Designing a minibinder against a Thermoflavifilum thioredoxin domain-containing protein

The binder covers a largely helical surface of this Thermoflavifilum thioredoxin domain-containing protein, where aromatic and aliphatic side chains lie among polar residues and adjoining loops. All structures and binding outcomes here are computed estimates, and none has been measured.

Target sequence: MKPLFFISLFLMISMQLSAQQQSPKVLTGPIQESMLANDPAFPWFYLGVNAYQPDSLSLARIREQKDLFQVVAFIGTWDSVTMRVLPAFFKTMILTGYPLNQLTIYGLDEKLNGAERWKKKYAIQTVPTFVILKGKQTLGILAPPFTQPIEVSLAHLLQPPAE

Starting 81-residue minibinder: DEREKLIKELEELLEEAKKNGVTEESAKEMLQLAAKITKSKFLKRLLLGLAEQAKNYDLKDLFEFVLSFLKNYPSYDDEDD

Predicted structure:
Amino acid sequence: MKPLFFISLFLMISMQLSAQQQSPKVLTGPIQESMLANDPAFPWFYLGVNAYQPDSLSLARIREQKDLFQVVAFIGTWDSVTMRVLPAFFKTMILTGYPLNQLTIYGLDEKLNGAERWKKKYAIQTVPTFVILKGKQTLGILAPPFTQPIEVSLAHLLQPPAE
Amino acid sequence: DEREKLIKELEELLEEAKKNGVTEESAKEMLQLAAKITKSKFLKRLLLGLAEQAKNYDLKDLFEFVLSFLKNYPSYDDEDD
Repeated sequence: MKPLFFISLFLMISMQLSAQQQSPKVLTGPIQESMLANDPAFPWFYLGVNAYQPDSLSLARIREQKDLFQVVAFIGTWDSVTMRVLPAFFKTMILTGYPLNQLTIYGLDEKLNGAERWKKKYAIQTVPTFVILKGKQTLGILAPPFTQPIEVSLAHLLQPPAE
Repeated sequence: DEREKLIKELEELLEEAKKNGVTEESAKEMLQLAAKITKSKFLKRLLLGLAEQAKNYDLKDLFEFVLSFLKNYPSYDDEDD
């Protein structure tokens, strides 16, 4: 009887410890906005979108060209930089009227596995990474470290080169 | 129907704002009307948040967003199903 009591107590303690160590929810592969907006595992997304106030000059420039470029984004739903930057990027796209069918989002796991065709083509080594395309041309790639607000960096890529 | 009535109201506010400029009060009213029109839970929450914080934004940006919303709102509804 006493050995069974200690075994039962050990099992209860082990179950409790296992429940305390939960990994963040990881999305891999193609992501639609509703997967982030509607899942309570990702409260940082809608909270971040609501709170972010993009730069007005950047909004105006992006709005002028909203139909002319595509974005492929590589994100980690486990990544703290993604949690800050992706909501800001999405707020910018919404406020400019950017067509969301021109935005493609791929989730990568914590080892950056996923979307291997695209990842190899652009040498993706970090998240979040935003590849900005105009037709077949890569206008630029926005990735950590972010030294300016994401909409400021995007607007800079959209302006013509200085001559 | 109710939605068409709300859209007409929003269109009238947008025309008035185009003519006479956007005020904080008119931007708030436009955003609140847009929130009643959309079936998207996410977009409704965003629009109401913008209305509450309208003074923190450039009013021209809010006006342009509402114009864009009115053009595109049905596509957002389809994504929430």

The binder meets the target mainly through helices 3 and 4 and the loop between them. Every replacement is in the binder. Each candidate is built from and compared with the template, the best design so far.

1. Binder E79, in the tail after helix 4, has no steady target contact. Is the E79Q variant predicted to bind less well than the template? No, it is expected to bind better. Q79 brushes target Q32, E33, S34 and L100, and neighboring D80 gains a hydrogen bond to target N38. Removing a negative charge near target E33 may let the acidic tail approach. E79Q is carried forward.

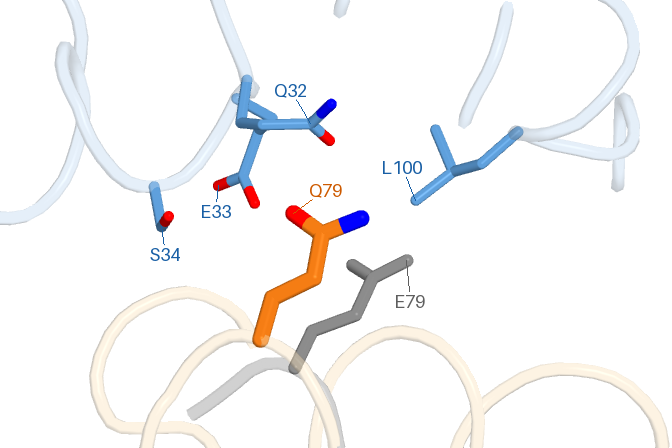
E79Q beside target Q32, E33, S34 and L100, with the old side chain gray, the new one orange and target residues blue. In every panel, a dashed line is a polar contact in that particular model; only those that persist from model to model count as bonds in the text.

2. Binder L43 in helix 3 grazes target I94, and S75 in helix 4 grazes target L100. Is predicted binding preserved, improved or reduced following L43M+S75Q? Improved. M43 rests against I94, while Q75 lies against L100 and hydrogen-bonds to its backbone, although binder D80 loses its new bond. Longer side chains probably close both gaps, but their contributions cannot be separated. Both join the template.

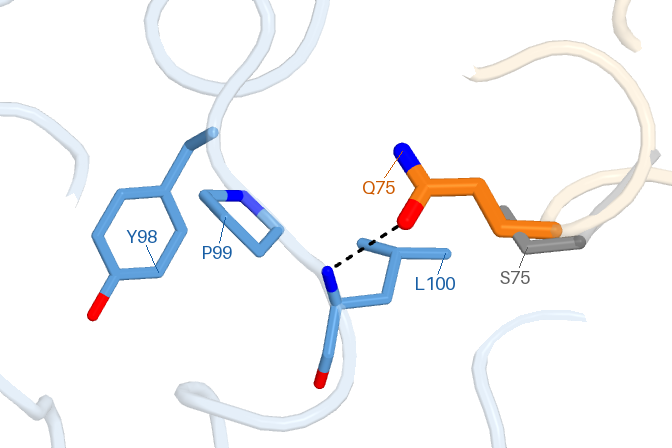
S75Q with target Y98, P99 and L100.

3. Binder loop residue Y57 lies against target Q53 and hydrogen-bonds to target K91 and the Y52 backbone. D61, in helix 4, hydrogen-bonds to target S56 and touches L59. Does Y57I+D61E render the modelled binder less effective? Yes, far less. I57 has no steady contact, and E61 trades the S56 hydrogen bond for a salt bridge with target R63. The lost polar anchors may outweigh that new pairing, and the template stays.

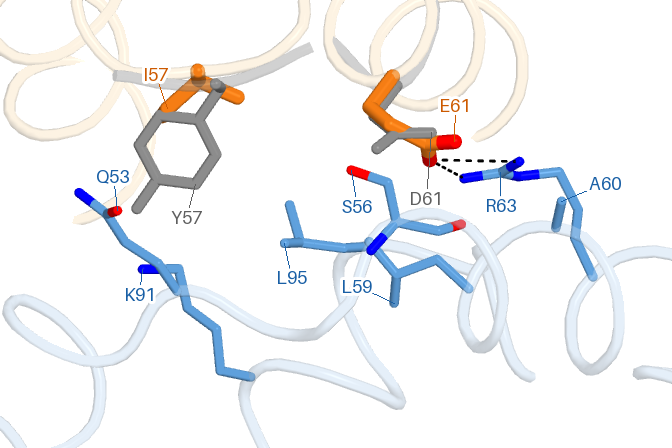
Y57I+D61E with target Q53, S56, L59, A60, R63, K91 and L95.

4. Binder M43 contacts target I94, and F65 in helix 4 covers both I94 and L95. Is M43L+F65M a predicted upgrade? No, it is a large downgrade. L43 has no steady contact, and M65 keeps only L95. Both replacements withdraw from I94, suggesting that covering this hydrophobic residue matters. Neither is kept.

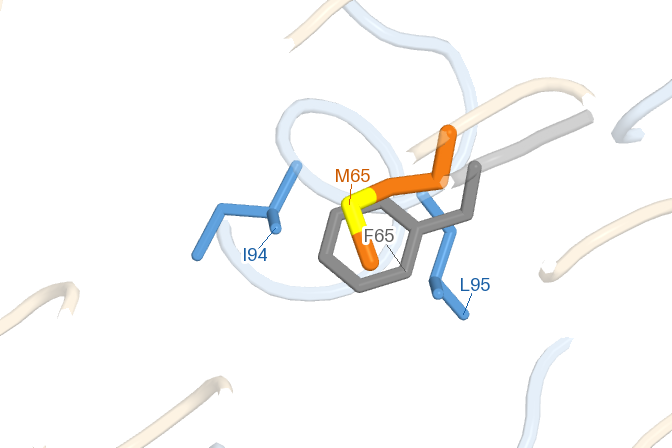
F65M with target I94 and L95.

5. Binder Q53, in helix 3, lightly touches target N50 and Q53. Is the Q53I variant expected to bind less well? Yes, much less well. I53 only grazes target Q53. So small a contact change hardly explains the drop, though a branched, nonpolar side chain may suit these amide neighbors poorly. The glutamine stays.

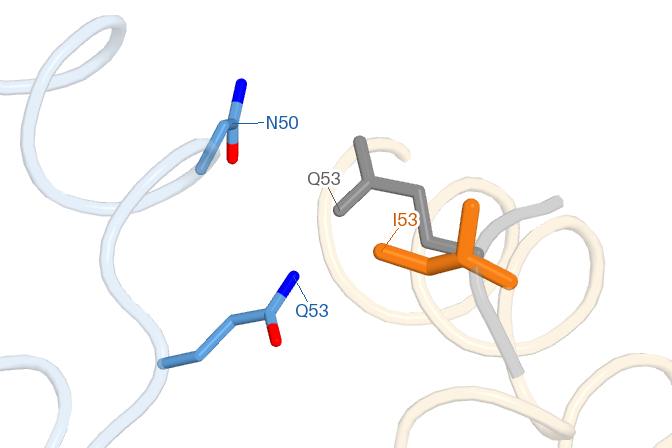
Binder Q53I with target N50 and Q53.

6. Binder F42, in helix 3, nestles among target E33, A37, F45, Y46, V49 and I94, while F65 covers I94 and L95. What happens to predicted binding with F42L+F65I? It is greatly reduced. L42 keeps most of these neighbors, exchanging E33 for target F90, but I65 loses I94. The contacts cast more suspicion on position 65, although this pair cannot settle the matter. The template is unchanged.

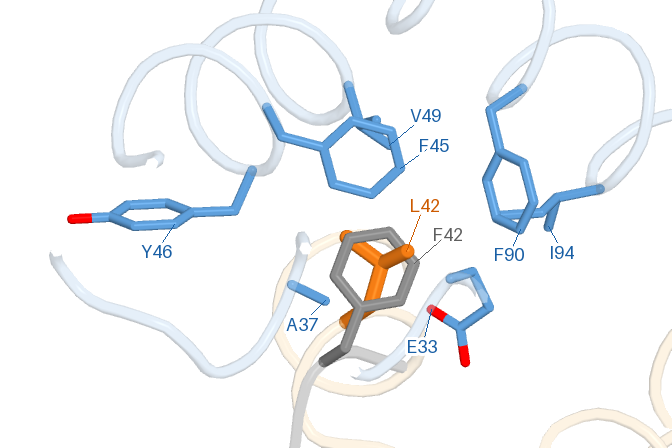
F42L with target E33, A37, F45, Y46, V49, F90 and I94.

7. Binder F42 occupies that same pocket, and Y76 in helix 4 lies against target I94 and L100. Does F42W+Y76F make the binder less effective in the prediction? Yes, less effective. F76 keeps both partners, whereas W42 touches target A37, F90 and I94 but loses E33, F45, Y46 and V49. Tryptophan may be too bulky to sit as phenylalanine does, though the missing tyrosine hydroxyl could also matter. Both are dropped.

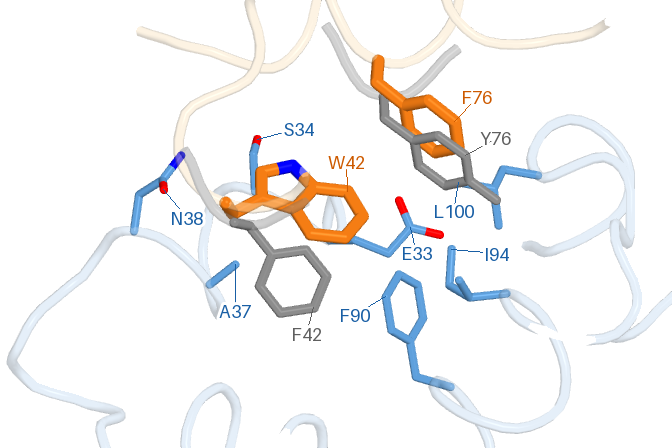
F42W+Y76F with target E33, S34, A37, N38, F90, I94 and L100.

8. Binder F65 spans target I94 and L95. Is F65I alone a computed upgrade? No, it is a steep downgrade. I65 retains only L95, and binder Q75 loses its hold on target L100. This replacement is therefore enough to cause a large predicted loss. Since methionine also misses I94, the broad aromatic ring seems to be what bridges the patch. F65 remains.

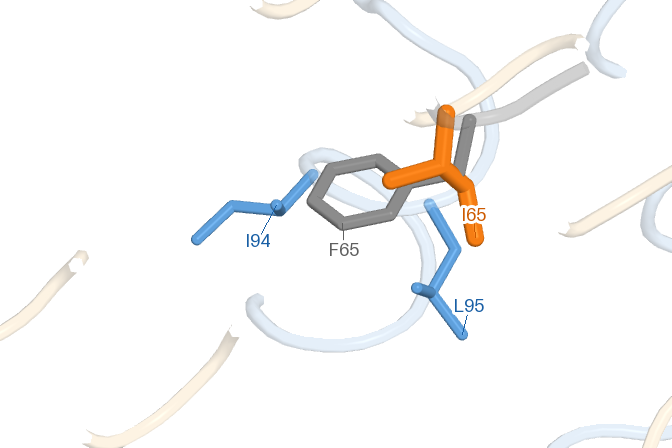
F65I with target I94 and L95.

9. Binder L50, in helix 3, only skims target K91 and L95. Is the L50G variant predicted to bind less well? Yes, far less well. The model can no longer place the binder with confidence. The leucine's faint contacts do not explain this, but glycine removes hydrophobic bulk and favors helices poorly, so it may unsettle the helix that presents the interface. L50 stays.

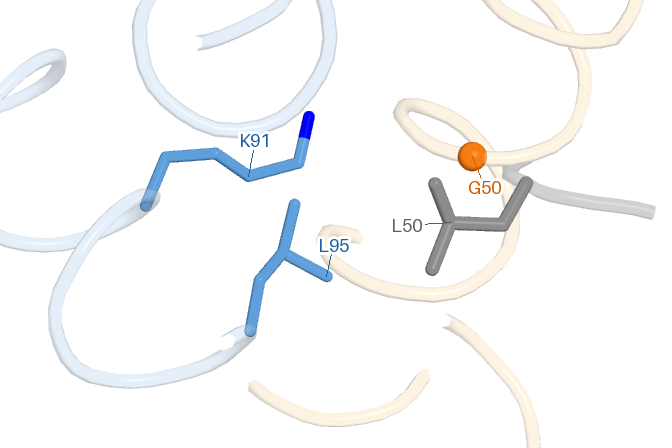
L50G laid onto the template's pose, with target K91 and L95.

10. Neither binder G49 in helix 3 nor K71 in helix 4 has a steady target contact. Does G49D+K71E preserve, improve or reduce modelled binding? It improves it. D49 hydrogen-bonds to target Y46 and rests against N50, while E71 stays clear of the target. The backbones of binder R45 and L46 also gain hydrogen bonds to target Y46, although binder Y57 loses its bond to target Y52. The new polar network is a plausible cause, but an indirect contribution from K71E is possible. Both enter the template.

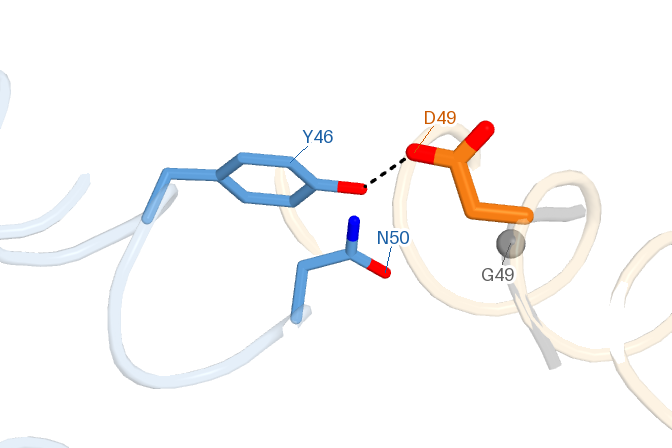
G49D with target Y46 and N50.

11. Binder N56, in helix 3, grazes target Q53. Is N56E expected to render the binder less effective? No, it is about equally effective. E56 makes the same glancing contact, suggesting an exposed position with room for a charge. The template keeps N56.

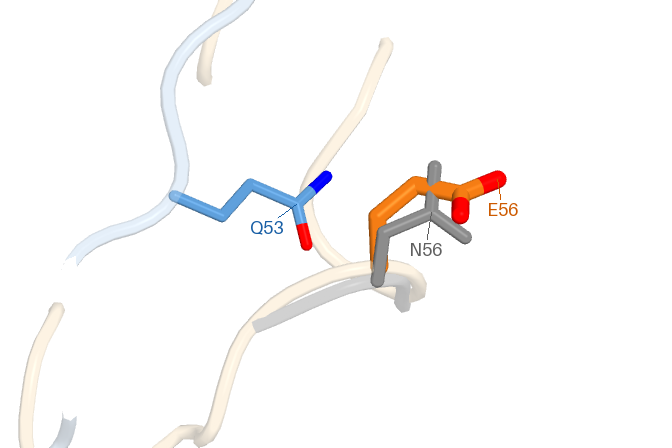
N56E with target Q53.

12. Binder D61 hydrogen-bonds to target S56 and touches L59, while Y76 covers target I94 and L100. Is D61E+Y76E an upgrade in predicted binding? No, it is a downgrade. E61 again swaps the S56 bond for a salt bridge with target R63, though binder D58 now bonds to S56. E76 has no steady contact, and binder Q75 loses its bonds to the target backbone at Y98 and L100. A carboxylate probably suits this hydrophobic patch poorly, but either replacement could contribute. Neither is adopted.

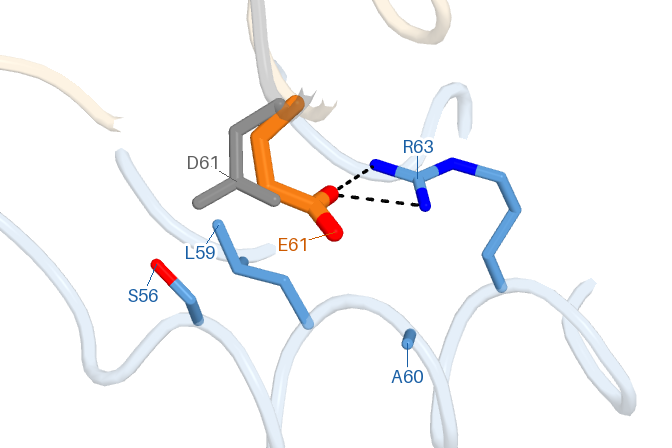
D61E with target S56, L59, A60 and R63.

13. Binder F42 sits among target A37, F45, Y46, V49 and I94, and L50 skims target K91 and L95. Does the model have F42K+L50I binding less well? Yes, much less well, and no reliable bound arrangement emerges. Burying lysine's charge in a hydrophobic pocket is probably costly, and isoleucine may also fit helix 3 less comfortably than leucine. The template stands.

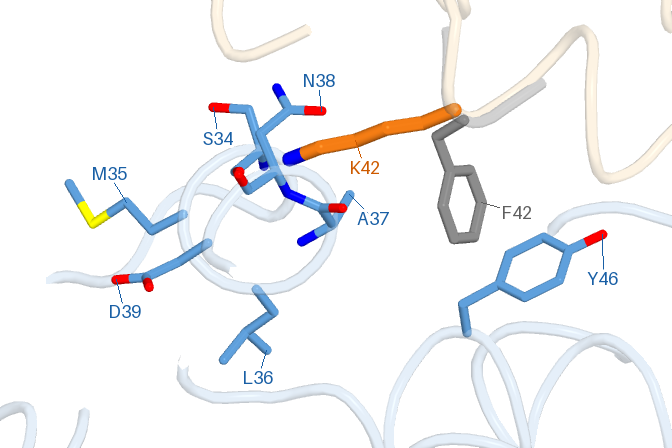
F42K laid onto the template's pose, with target S34, M35, L36, A37, N38, D39 and Y46.

14. Binder S68, in helix 4, lightly touches target I94, L95, T96 and G97. Is predicted binding preserved, improved or reduced following S68M? Roughly preserved. M68 lies against target R63, K66, T96 and G97. These fuller contacts bring no clear gain, perhaps because they are with a polar, exposed rim. S68 is retained.

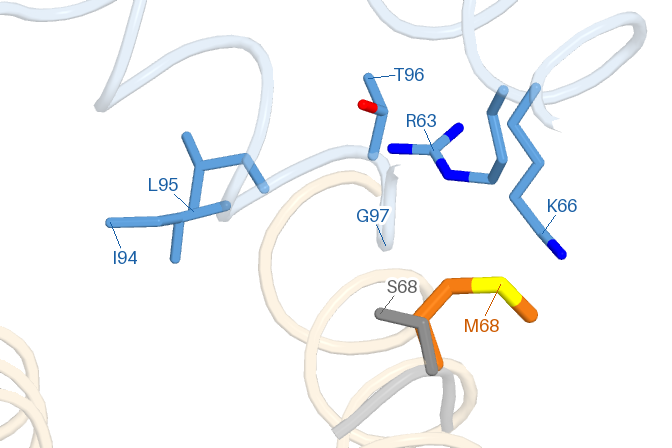
S68M with target R63, K66, I94, L95, T96 and G97.

15. Binder R45, in helix 3, lies against target Y46 and hydrogen-bonds to it through its own backbone. D61 bonds to target S56 and touches L59. Does R45K+D61Y leave the modelled binder less effective? Yes, far less. K45 keeps arginine's contacts, but Y61 leaves S56 and L59 for target L95, and binder Q53 loses a hydrogen bond to target N50. The bulky ring is the likelier cause, though it is not tested alone. Neither replacement is kept.

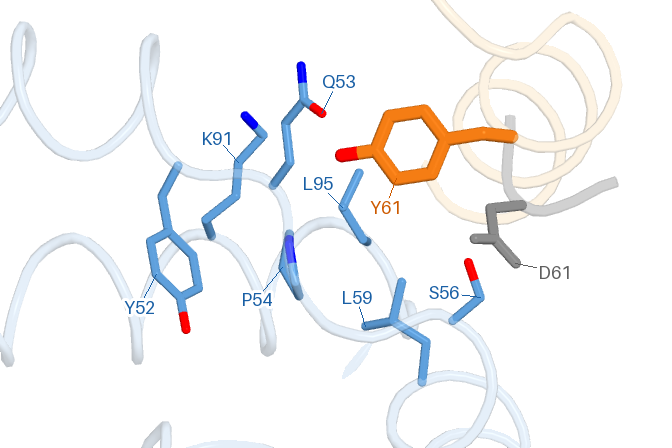
D61Y with target Y52, Q53, P54, S56, L59, K91 and L95.

The best design is candidate 10, which carries L43M+G49D+K71E+S75Q+E79Q. It is predicted to bind far better than the starting design, with a confidently modelled interface.

Final sequence: DEREKLIKELEELLEEAKKNGVTEESAKEMLQLAAKITKSKFMKRLLLDLAEQAKNYDLKDLFEFVLSFLENYPQYDDQDD

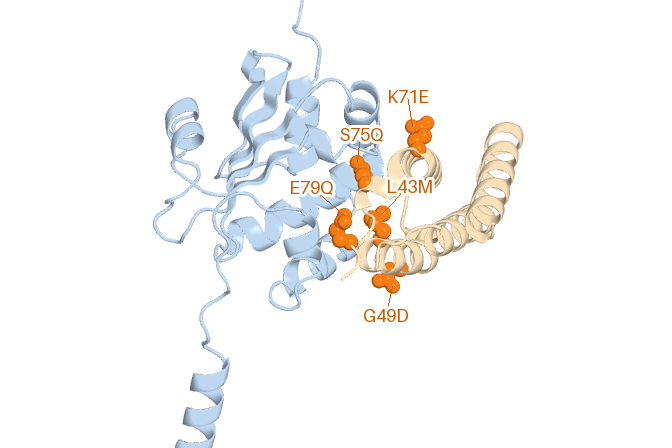
The final complex, with the target pale blue, the binder pale orange and side chains that differ from the start as orange spheres.

The predictions favor a hydrophobic center around target I94, covered by binder F42, M43, L46, F65 and Y76. Phenylalanine is favored at 65, where it bridges I94 and L95, and at 42, where it fills the pocket beside target F45, Y46 and V49, although every replacement at 42 comes with a second change.

Around that center, the predictions favor well-placed hydrogen bonds: binder D49 to target Y46, binder Q53 to target N50, binder Y57 to target K91, binder D61 to target S56, and binder Q75 to the target backbone at Y98 and L100. They also favor leucine at binder position 50 and a neutral amide at 79, while 56 and 68 each tolerate the replacement tried. They argue against glycine at 50, isoleucine at 53 or 65 and, less conclusively, charges in the hydrophobic center or longer side chains at 61.